# A nanobody against the anti-sigma F factor antagonist

A tyrosine on one strand of the anti-sigma F factor antagonist, a protein from Bacillota, meets side chains from the starting nanobody's CDR3 loop. Nearby, CDR2 and the adjoining framework run along the target's glutamate-rich C-terminal stretch. All structures and binding effects here are model predictions rather than experimental findings.

Target sequence: MKYQVQENCLTIFLPGELDHHNAEEIRKESDHLIEHNHIRYVIFDFADTKFCDSSGIGVIMGRYRKIYMLGGEVCAVHTSERIRKILMMSGVTKIMQIYEEEK

Starting nanobody: QVQLVESGGGLVQAGGSLRLSCAASGFTSDTYTMAWFRRAPGKEREFVAAILFSEGRIFYTDSVKGRFTISRDHAKNTVSLQMNSLRPEDTAVYYCAAGESDMIFQRFFQYWGQGTRVTVSA

This is the structural model for those sequences.
């Protein structure tokens, strides 16, 4: 899993296809990082992500629930239009904001 | 003593424009991440836009992309939010915020203005 930890913020650089092949690894590695680095903020970076299925949504929701119980927040950045629609239709945007970078 | 004072709120019809301004004192705005948040009636405060202090990276919440523009005037020590194509759902109290890190989460902002009200009528 590609990631960056800075202060109590974990950035997860999601793969090109977020699916059942990588969902469990992301869950296990992020659980470890959240616990050992006292993470309270998670950024899901979709810059490379072209596809996301129900397993991928499950990983995002699982990270959200874990961080929420710790009093933290999650967000998504660098989503494509396709990914944004998937997140909207799956209900993920009800629990986290999508931020659009303009530079 | 860091202080932030918003101005420019008001009543406007849907499709109209407003420009919000935030005057900063007690620091230079280029040493802080500057942001706008808003609180609609009955809702939690939500992120609108930010300019990060390092390299000036700019972020918007997806619902305002293409309609709102955040900008910073270093000479006047102000940050502004140009709001075009306003919709009734943009009705909220708008808050200016400043933080010492390049984080976009609300809890990383140490200084807050008192807010300026924007009402968009149908």
């Amino acid at each position: 899993m590609k990631y960056q930890v800075q202060e109590n913020c974990l950035t997860i650089f999601l793969p090109g296809e977020l699916d059942h092949h990588n969902a469990e690894e992301i869950r296990k590695e992020s659980d470890h990082l959240i616990e050992h680095n006292h993470i309270r903020y998670v950024i899901f970076d979709f810059a490379d992500t072209k596809f996301c299925d129900s397993s991928g949504i499950g990983v995002i929701m699982g990270r959200y629930r874990k961080i929420y119980m710790l009093g933290g927040e999650v967000c998504a950045v660098h989503t494509s239009e396709r990914i944004r629609k998937i997140l909207m239709m799956s209900g993920v945007t009800k629990i986290m904001q999508i931020y659009e970078e303009e530079k | 003593q860091v202080q932030l004072v918003e101005s420019g709120g008001g009543l406007v019809q849907a499709g109209g424009s407003l420009r919000l301004s935030c005057a900063a004192s007690g620091f230079t705005s280029d040493t802080y991440t500057m942001a706008w948040f808003r609180r609609a009636p009955g809702k939690e405060r939500e992120f609108v836009a930010a300019i990060l202090f390092s390299e000036g990276r700019i972020f918007y919440t997806d619902s305002v992309k293409g309609r709102f523009t955040i900008s910073r005037d270093h000479a006047k020590n102000t940050v502004s939010l140009q709001m075009n194509s306003l919709r009734p759902e943009d009705t909220a109290v708008y808050y200016c915020a400043a933080g010492e890190s390049d984080m976009i989460f609300q809890r990383f902002f140490q200084y807050w203005g008192q807010g300026t009200r924007v009402t968009v009528s149908a």

Numbering is sequential along each chain and follows no antibody scheme. Residues belong to the nanobody unless assigned to the target. Each variant is built from and compared with the best design so far, called the template.

## Loop positions around the interface

What does Thr31Asp, which adds a negative charge to CDR1, do to binding? Predicted affinity is about the same, so the template stays. Neither side chain makes steady contact with the target. A backbone hydrogen bond from Phe47 to target Gln97 disappears at no evident cost.

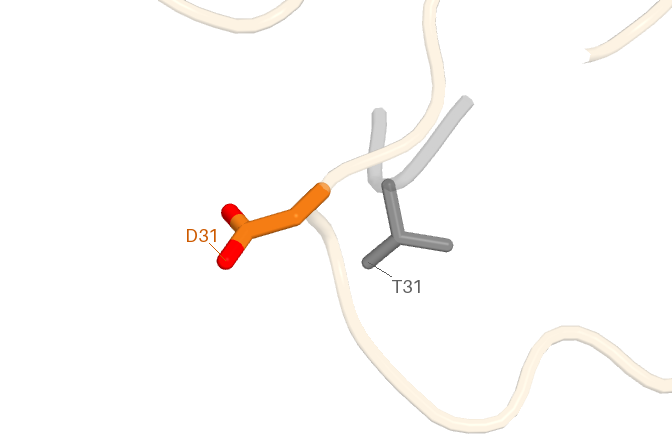
Thr31Asp is shown with the old side chain gray and the new one orange; target residues, blue in these close-ups, are too distant to appear. Dashes in these pictures mark polar contacts in a single prediction; the discussion ignores those that don't recur across predictions.

Does a positive charge in CDR3, from Gln106Lys, make a difference? Predicted binding is essentially unchanged, and glutamine remains. It only grazes target Glu73, and the lysine finds no lasting partner.

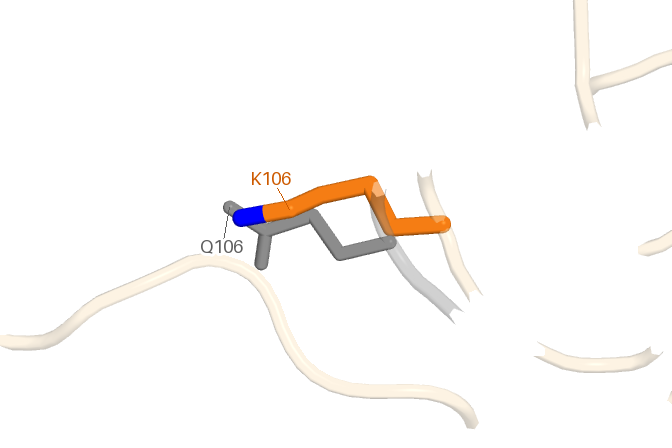
Gln106Lys is shown with no target residue near enough to draw.

What happens when Phe53Arg exchanges a CDR2 ring for a charged side chain? Predicted affinity increases, and this variant becomes the template. Neither residue touches the target steadily, although Met103 gains contact with target Gln6. A positive charge may suit this acidic site from a distance, but the contacts do not establish a cause.

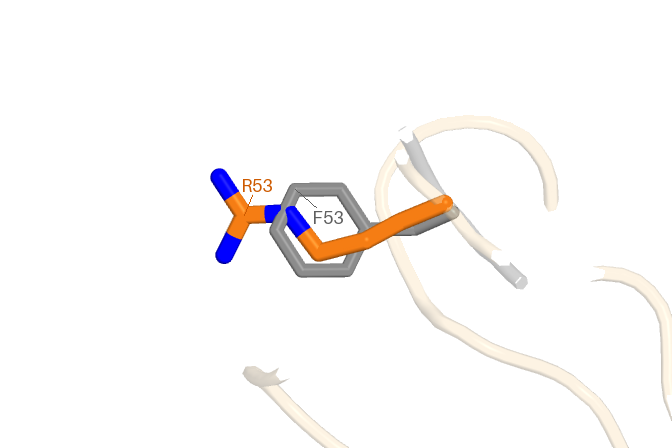
Phe53Arg appears without target residues, as none lies close enough.

## The aromatic contacts

How does Phe108Tyr, which adds a hydroxyl to a CDR3 ring, fare? It leaves predicted affinity about level and is not kept. Tyrosine preserves the contact with target Tyr41 and adds a hydrogen bond to target Asn8. Such a bond may do little more than repay the cost of taking both groups away from water.

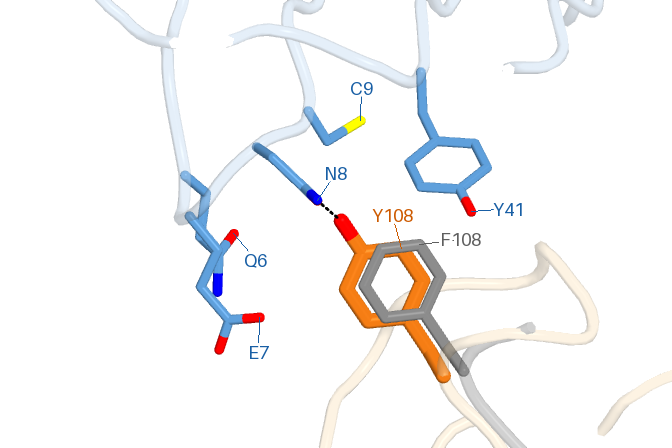
Phe108Tyr is shown with target Gln6, Glu7, Asn8, Cys9 and Tyr41.

What about the same change in CDR2, Phe59Tyr? Predicted binding is much weaker, so phenylalanine stays. Its ring rests against target Glu101 in the template, whereas the variant cannot be placed reliably on the target. The hydroxyl may be hard to accommodate here, though there are no dependable new contacts to confirm this.

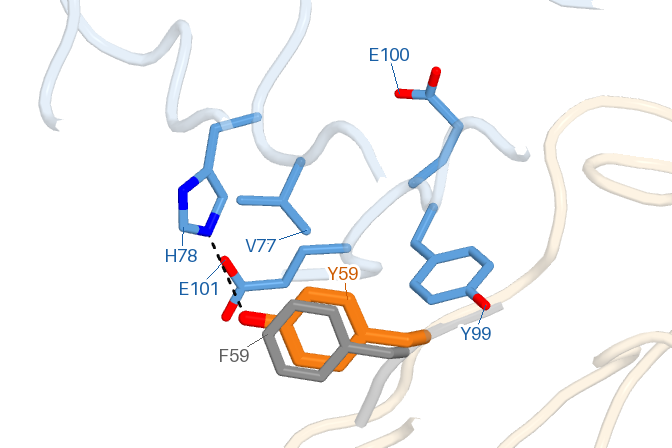
Phe59Tyr is shown with target Val77, His78, Tyr99, Glu100 and Glu101.

What follows when Phe105Ile trades a CDR3 ring for a branched hydrocarbon? Predicted affinity decreases sharply, and the replacement is dropped. Phe105 spans target Tyr41, Ile43, Glu73, Val74 and Cys75, while the isoleucine variant has no convincing bound arrangement. Hydrophobicity alone seems insufficient for this broad patch of strands.

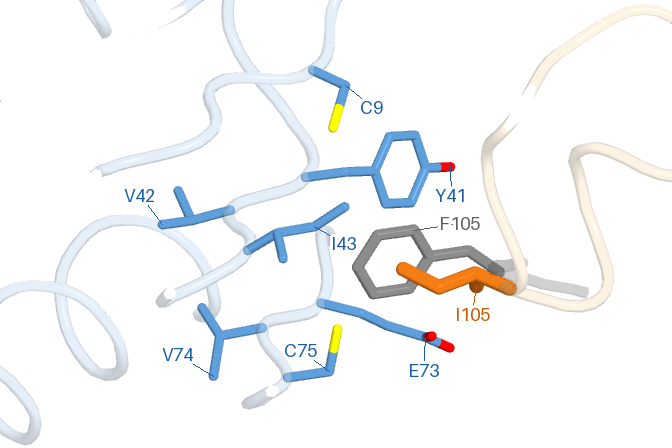
Phe105Ile is shown among target residues including Tyr41, Ile43, Glu73 and Cys75.

## CDR3 and the target's strands

How does the design respond to Met103Ile? Predicted binding is much stronger, and Ile103 joins Arg53 in the template. Like methionine, isoleucine lies against target Gln6 and Cys9. Elsewhere, Phe59 gains contact with target Val77, Phe105 with target Val42, and Phe108 with target Glu7, while Phe47 loses its hydrogen bond to target Gln97 and Asp62 leaves target Arg84. The stiffer, branched side chain may seat the loop more snugly and give up less freedom on binding.

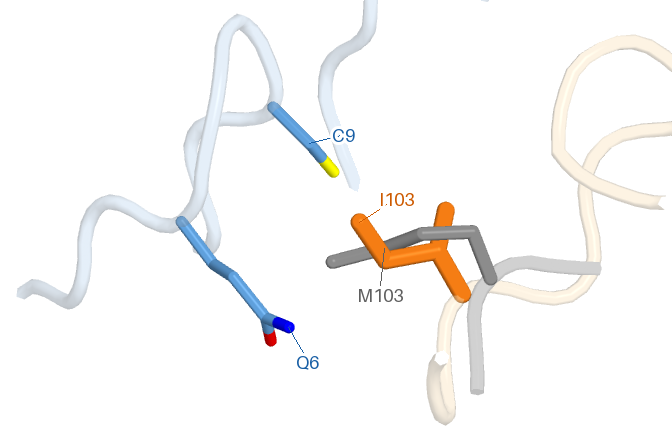
Met103Ile is shown beside target Gln6 and Cys9.

What does Gln106Lys do in this template? Predicted affinity again holds about steady, and glutamine is retained. Here it has no steady contact, whereas lysine forms a salt bridge with target Glu73. Water probably competes well for these charges, leaving little net gain.

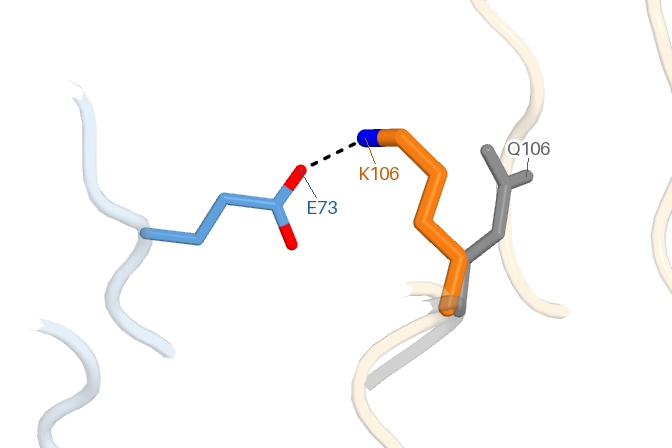
Gln106Lys is shown beside target Glu73.

And what of lysine one position earlier, in Phe105Lys? This replacement is expected to reduce affinity greatly and is set aside. The template's ring now touches target Cys9 and Val42 along with its earlier partners, but the variant yields no trustworthy complex. A flexible, charged chain is probably a poor match for a surface that accommodates a broad nonpolar ring.

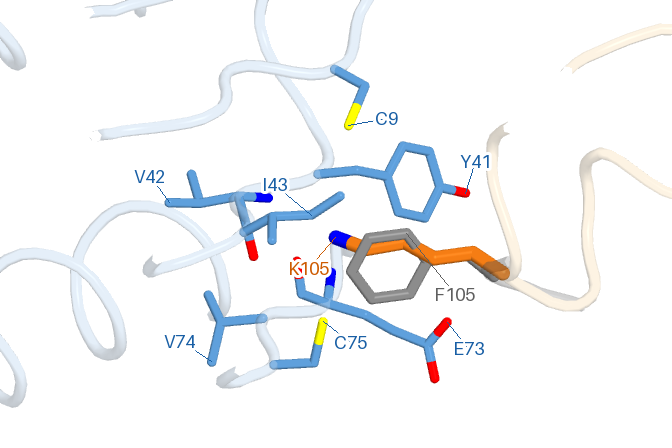
Phe105Lys is overlaid on the template's pose, with target Cys9, Tyr41, Val42, Ile43, Glu73, Val74 and Cys75.

What is the effect of Ile103Arg? Predicted affinity decreases steeply, so isoleucine stays. Arginine keeps the contacts with target Gln6 and Cys9, adding a hydrogen bond to the former's backbone and a salt bridge to target Glu7. Phe47 also regains its bond to target Gln97. However, Phe59, Thr61 and Phe105 lose contact with target Val77, Tyr99 and Val42, respectively. The new polar bonds apparently cannot offset looser packing and the cost of partly burying a charge.

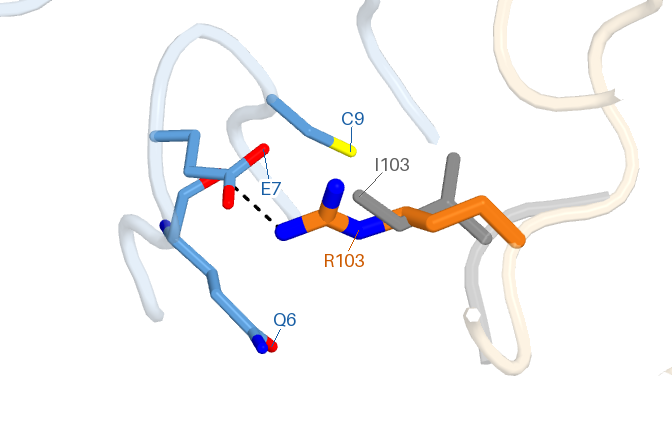
Ile103Arg is shown with target Gln6, Glu7 and Cys9.

How does Phe105Ile behave with Ile103 in place? Once more, predicted binding is far weaker, and the template is unchanged. This time the complex can be modelled: isoleucine reaches target Tyr41 and Glu73 but loses target Cys9, Val42, Ile43, Val74 and Cys75. Thr61 also parts from target Tyr99. The shrunken footprint supports the idea that the ring's breadth matters.

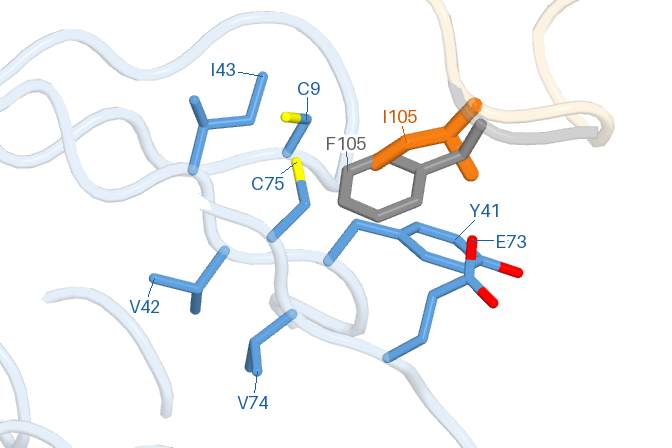
Phe105Ile is shown with target Cys9, Tyr41, Val42, Ile43, Glu73, Val74 and Cys75.

## CDR2 and the acidic stretch

What does a small polar side chain bring in Arg57Ser? Predicted affinity decreases greatly, and arginine is kept. Its salt bridge with target Glu101 gives way to a hydrogen bond from serine, and Asp62 loses its packing against target Ile98. A neutral donor seems a poor substitute for the charge pair.

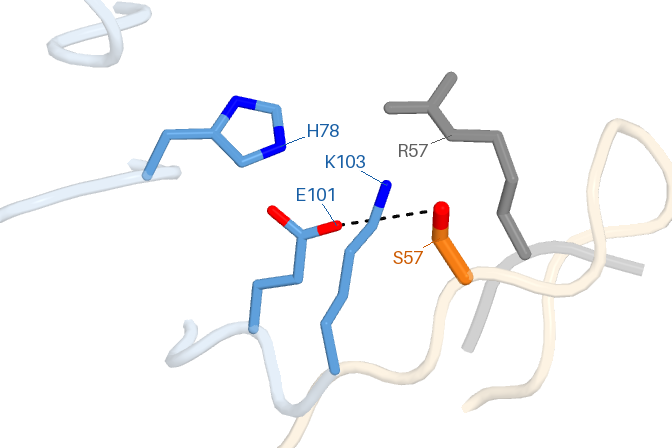
Arg57Ser is shown with target His78, Glu101 and Lys103.

How does a bulkier choice, Arg57Tyr, compare with the template? It too is expected to reduce affinity sharply and is not adopted. Tyrosine leans against target Glu101 without a salt bridge. Ile58's packing and Tyr60's hydrogen bond with target Glu102 also vanish, as does Thr61's contact with target Tyr99. Together, the serine and tyrosine variants suggest that arginine's charge is what counts.

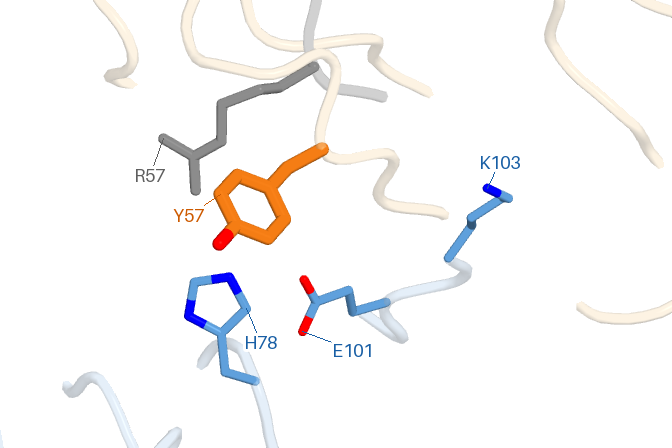
Arg57Tyr is shown with target His78, Glu101 and Lys103.

What happens next door with Ile58Asn? Predicted binding is much weaker, so the template stands. The hydrogen bond between this residue's backbone and that of target Glu102 survives, but packing against that glutamate is lost, as is Asp62's against target Ile98. Even glutamate has nonpolar carbons, which isoleucine probably covers better than asparagine can.

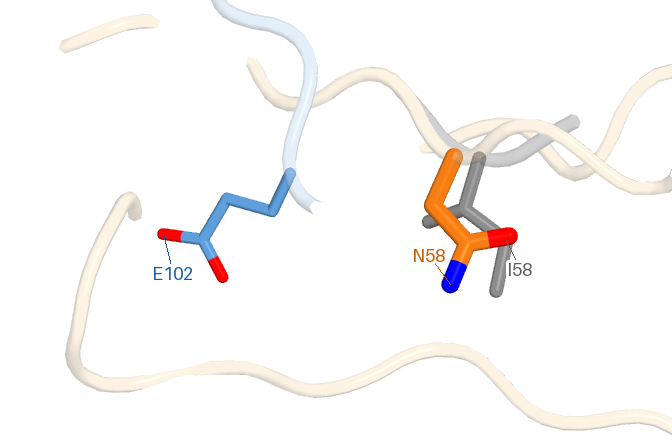
Ile58Asn is shown beside target Glu102.

Where does Phe59Ile leave the design? Predicted affinity is far lower, and phenylalanine remains. The ring touches target Val77, His78 and Glu101, whereas isoleucine meets target Tyr99 instead. Arg57, Ile103 and Ile104 gain contacts, but Tyr60 loses its hydrogen bond to target Glu102, and Asp62 its backbone bond and packing with target Ile98. Given the tyrosine result, this position appears to favor an unsubstituted ring.

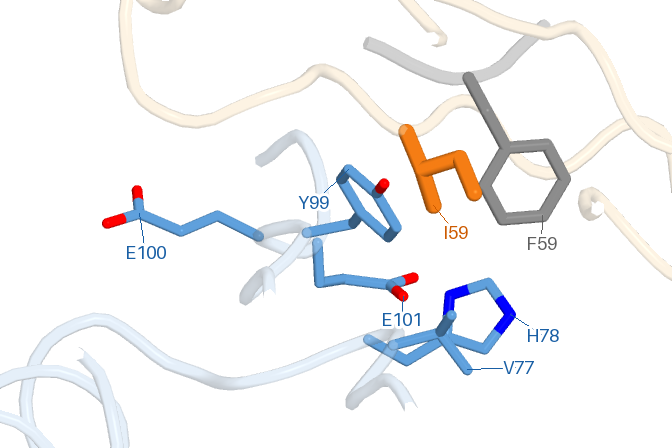
Phe59Ile is shown with target Val77, His78, Tyr99, Glu100 and Glu101.

What comes of constraining the backbone with Ile58Pro? The result is a large decrease in predicted affinity, and the replacement is discarded. Isoleucine both packs against target Glu102 and bonds to its backbone, while no reliable placement emerges for the variant. Proline lacks an amide hydrogen and fits poorly in strands, so it may disrupt backbone pairing as well as packing.

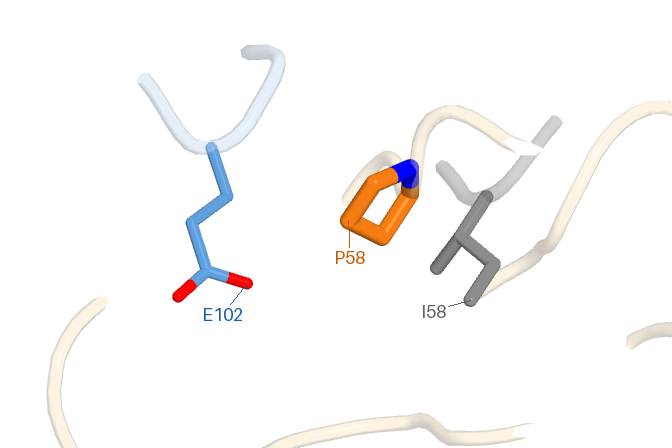
Ile58Pro is shown beside target Glu102.

## CDR3 and the target's tyrosines

Does moving a side-chain branch, as in Ile104Leu, matter? It is expected to enhance affinity, and Leu104 enters the template. Both isomers rest on target Tyr99. Phe47 recovers its backbone hydrogen bond to target Gln97, while Phe59 loses contact with target Val77 and Thr61 with target Tyr99. Leucine may fit the ring more comfortably, but these mixed changes do not clearly explain the gain.

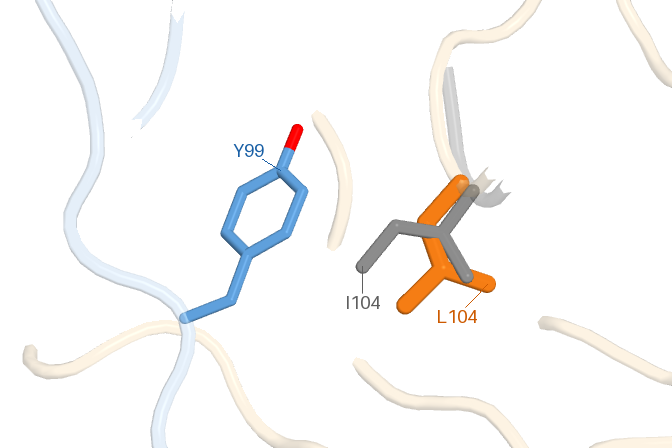
Ile104Leu is shown beside target Tyr99.

What does leucine do farther along the loop, in Phe108Leu? Predicted binding is weaker, and phenylalanine is retained. Leucine keeps target Tyr41 but no longer reaches target Glu7. Leu104 and Arg107 gain hydrogen bonds, yet Glu46 loses its bond to target Gln97, and Ile103 and Phe105 lose target Gln6 and Val42, respectively. Since tyrosine is tolerated here, an aromatic ring probably helps seat the loop.

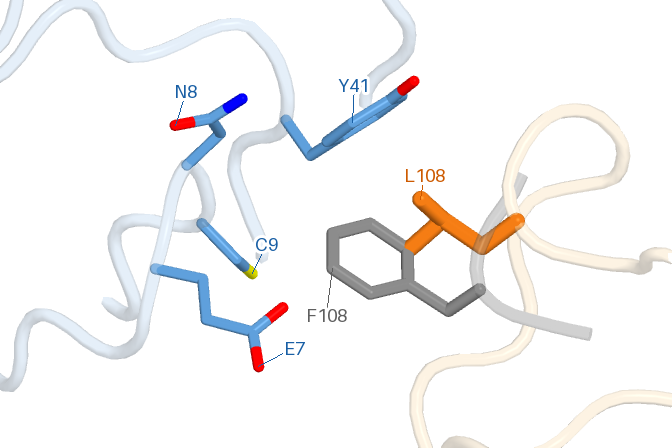
Phe108Leu is shown with target Glu7, Asn8, Cys9 and Tyr41.

## The whole interface

The best design carries Phe53Arg/Met103Ile/Ile104Leu, and its predicted binding is much stronger than that of the starting nanobody.

Final nanobody: QVQLVESGGGLVQAGGSLRLSCAASGFTSDTYTMAWFRRAPGKEREFVAAILRSEGRIFYTDSVKGRFTISRDHAKNTVSLQMNSLRPEDTAVYYCAAGESDILFQRFFQYWGQGTRVTVSA

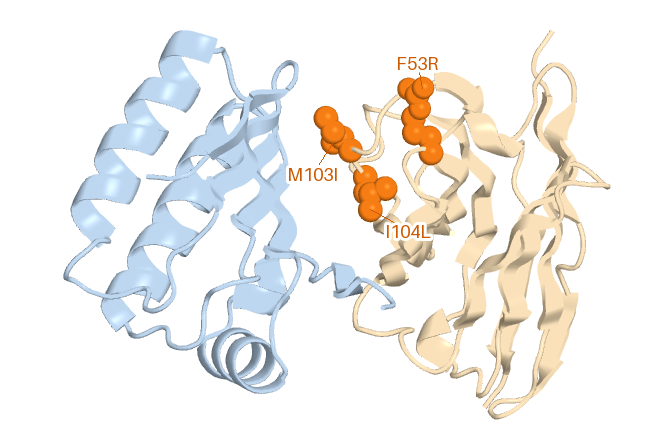
The final complex shows the target in pale blue and the nanobody in pale orange, with side chains that differ from the start as orange spheres.

Against the target's strands, the predictions favor a closely fitted hydrophobic CDR3: isoleucine at 103, leucine at 104, phenylalanine at 105 and an aromatic ring at 108. Along the acidic stretch, they favor Arg57 paired with target Glu101, a nonpolar residue capable of backbone pairing at 58, and phenylalanine at 59. Framework residues Tyr60 and Asp62 extend that pairing, though neither is varied. Arginine is also preferred to phenylalanine at 53, despite making no steady contact.

The predictions argue against positive charges at 103 and 105, losing the rings at 59, 105 or 108, adding a hydroxyl at 59, neutralizing 57, and placing asparagine or proline at 58. Extra polar bonds at 106 and 108 bring no clear benefit. On this target, modelled affinity depends more on preserving the charge pair and backbone bonds of CDR2 while refining the shape of the nonpolar contacts.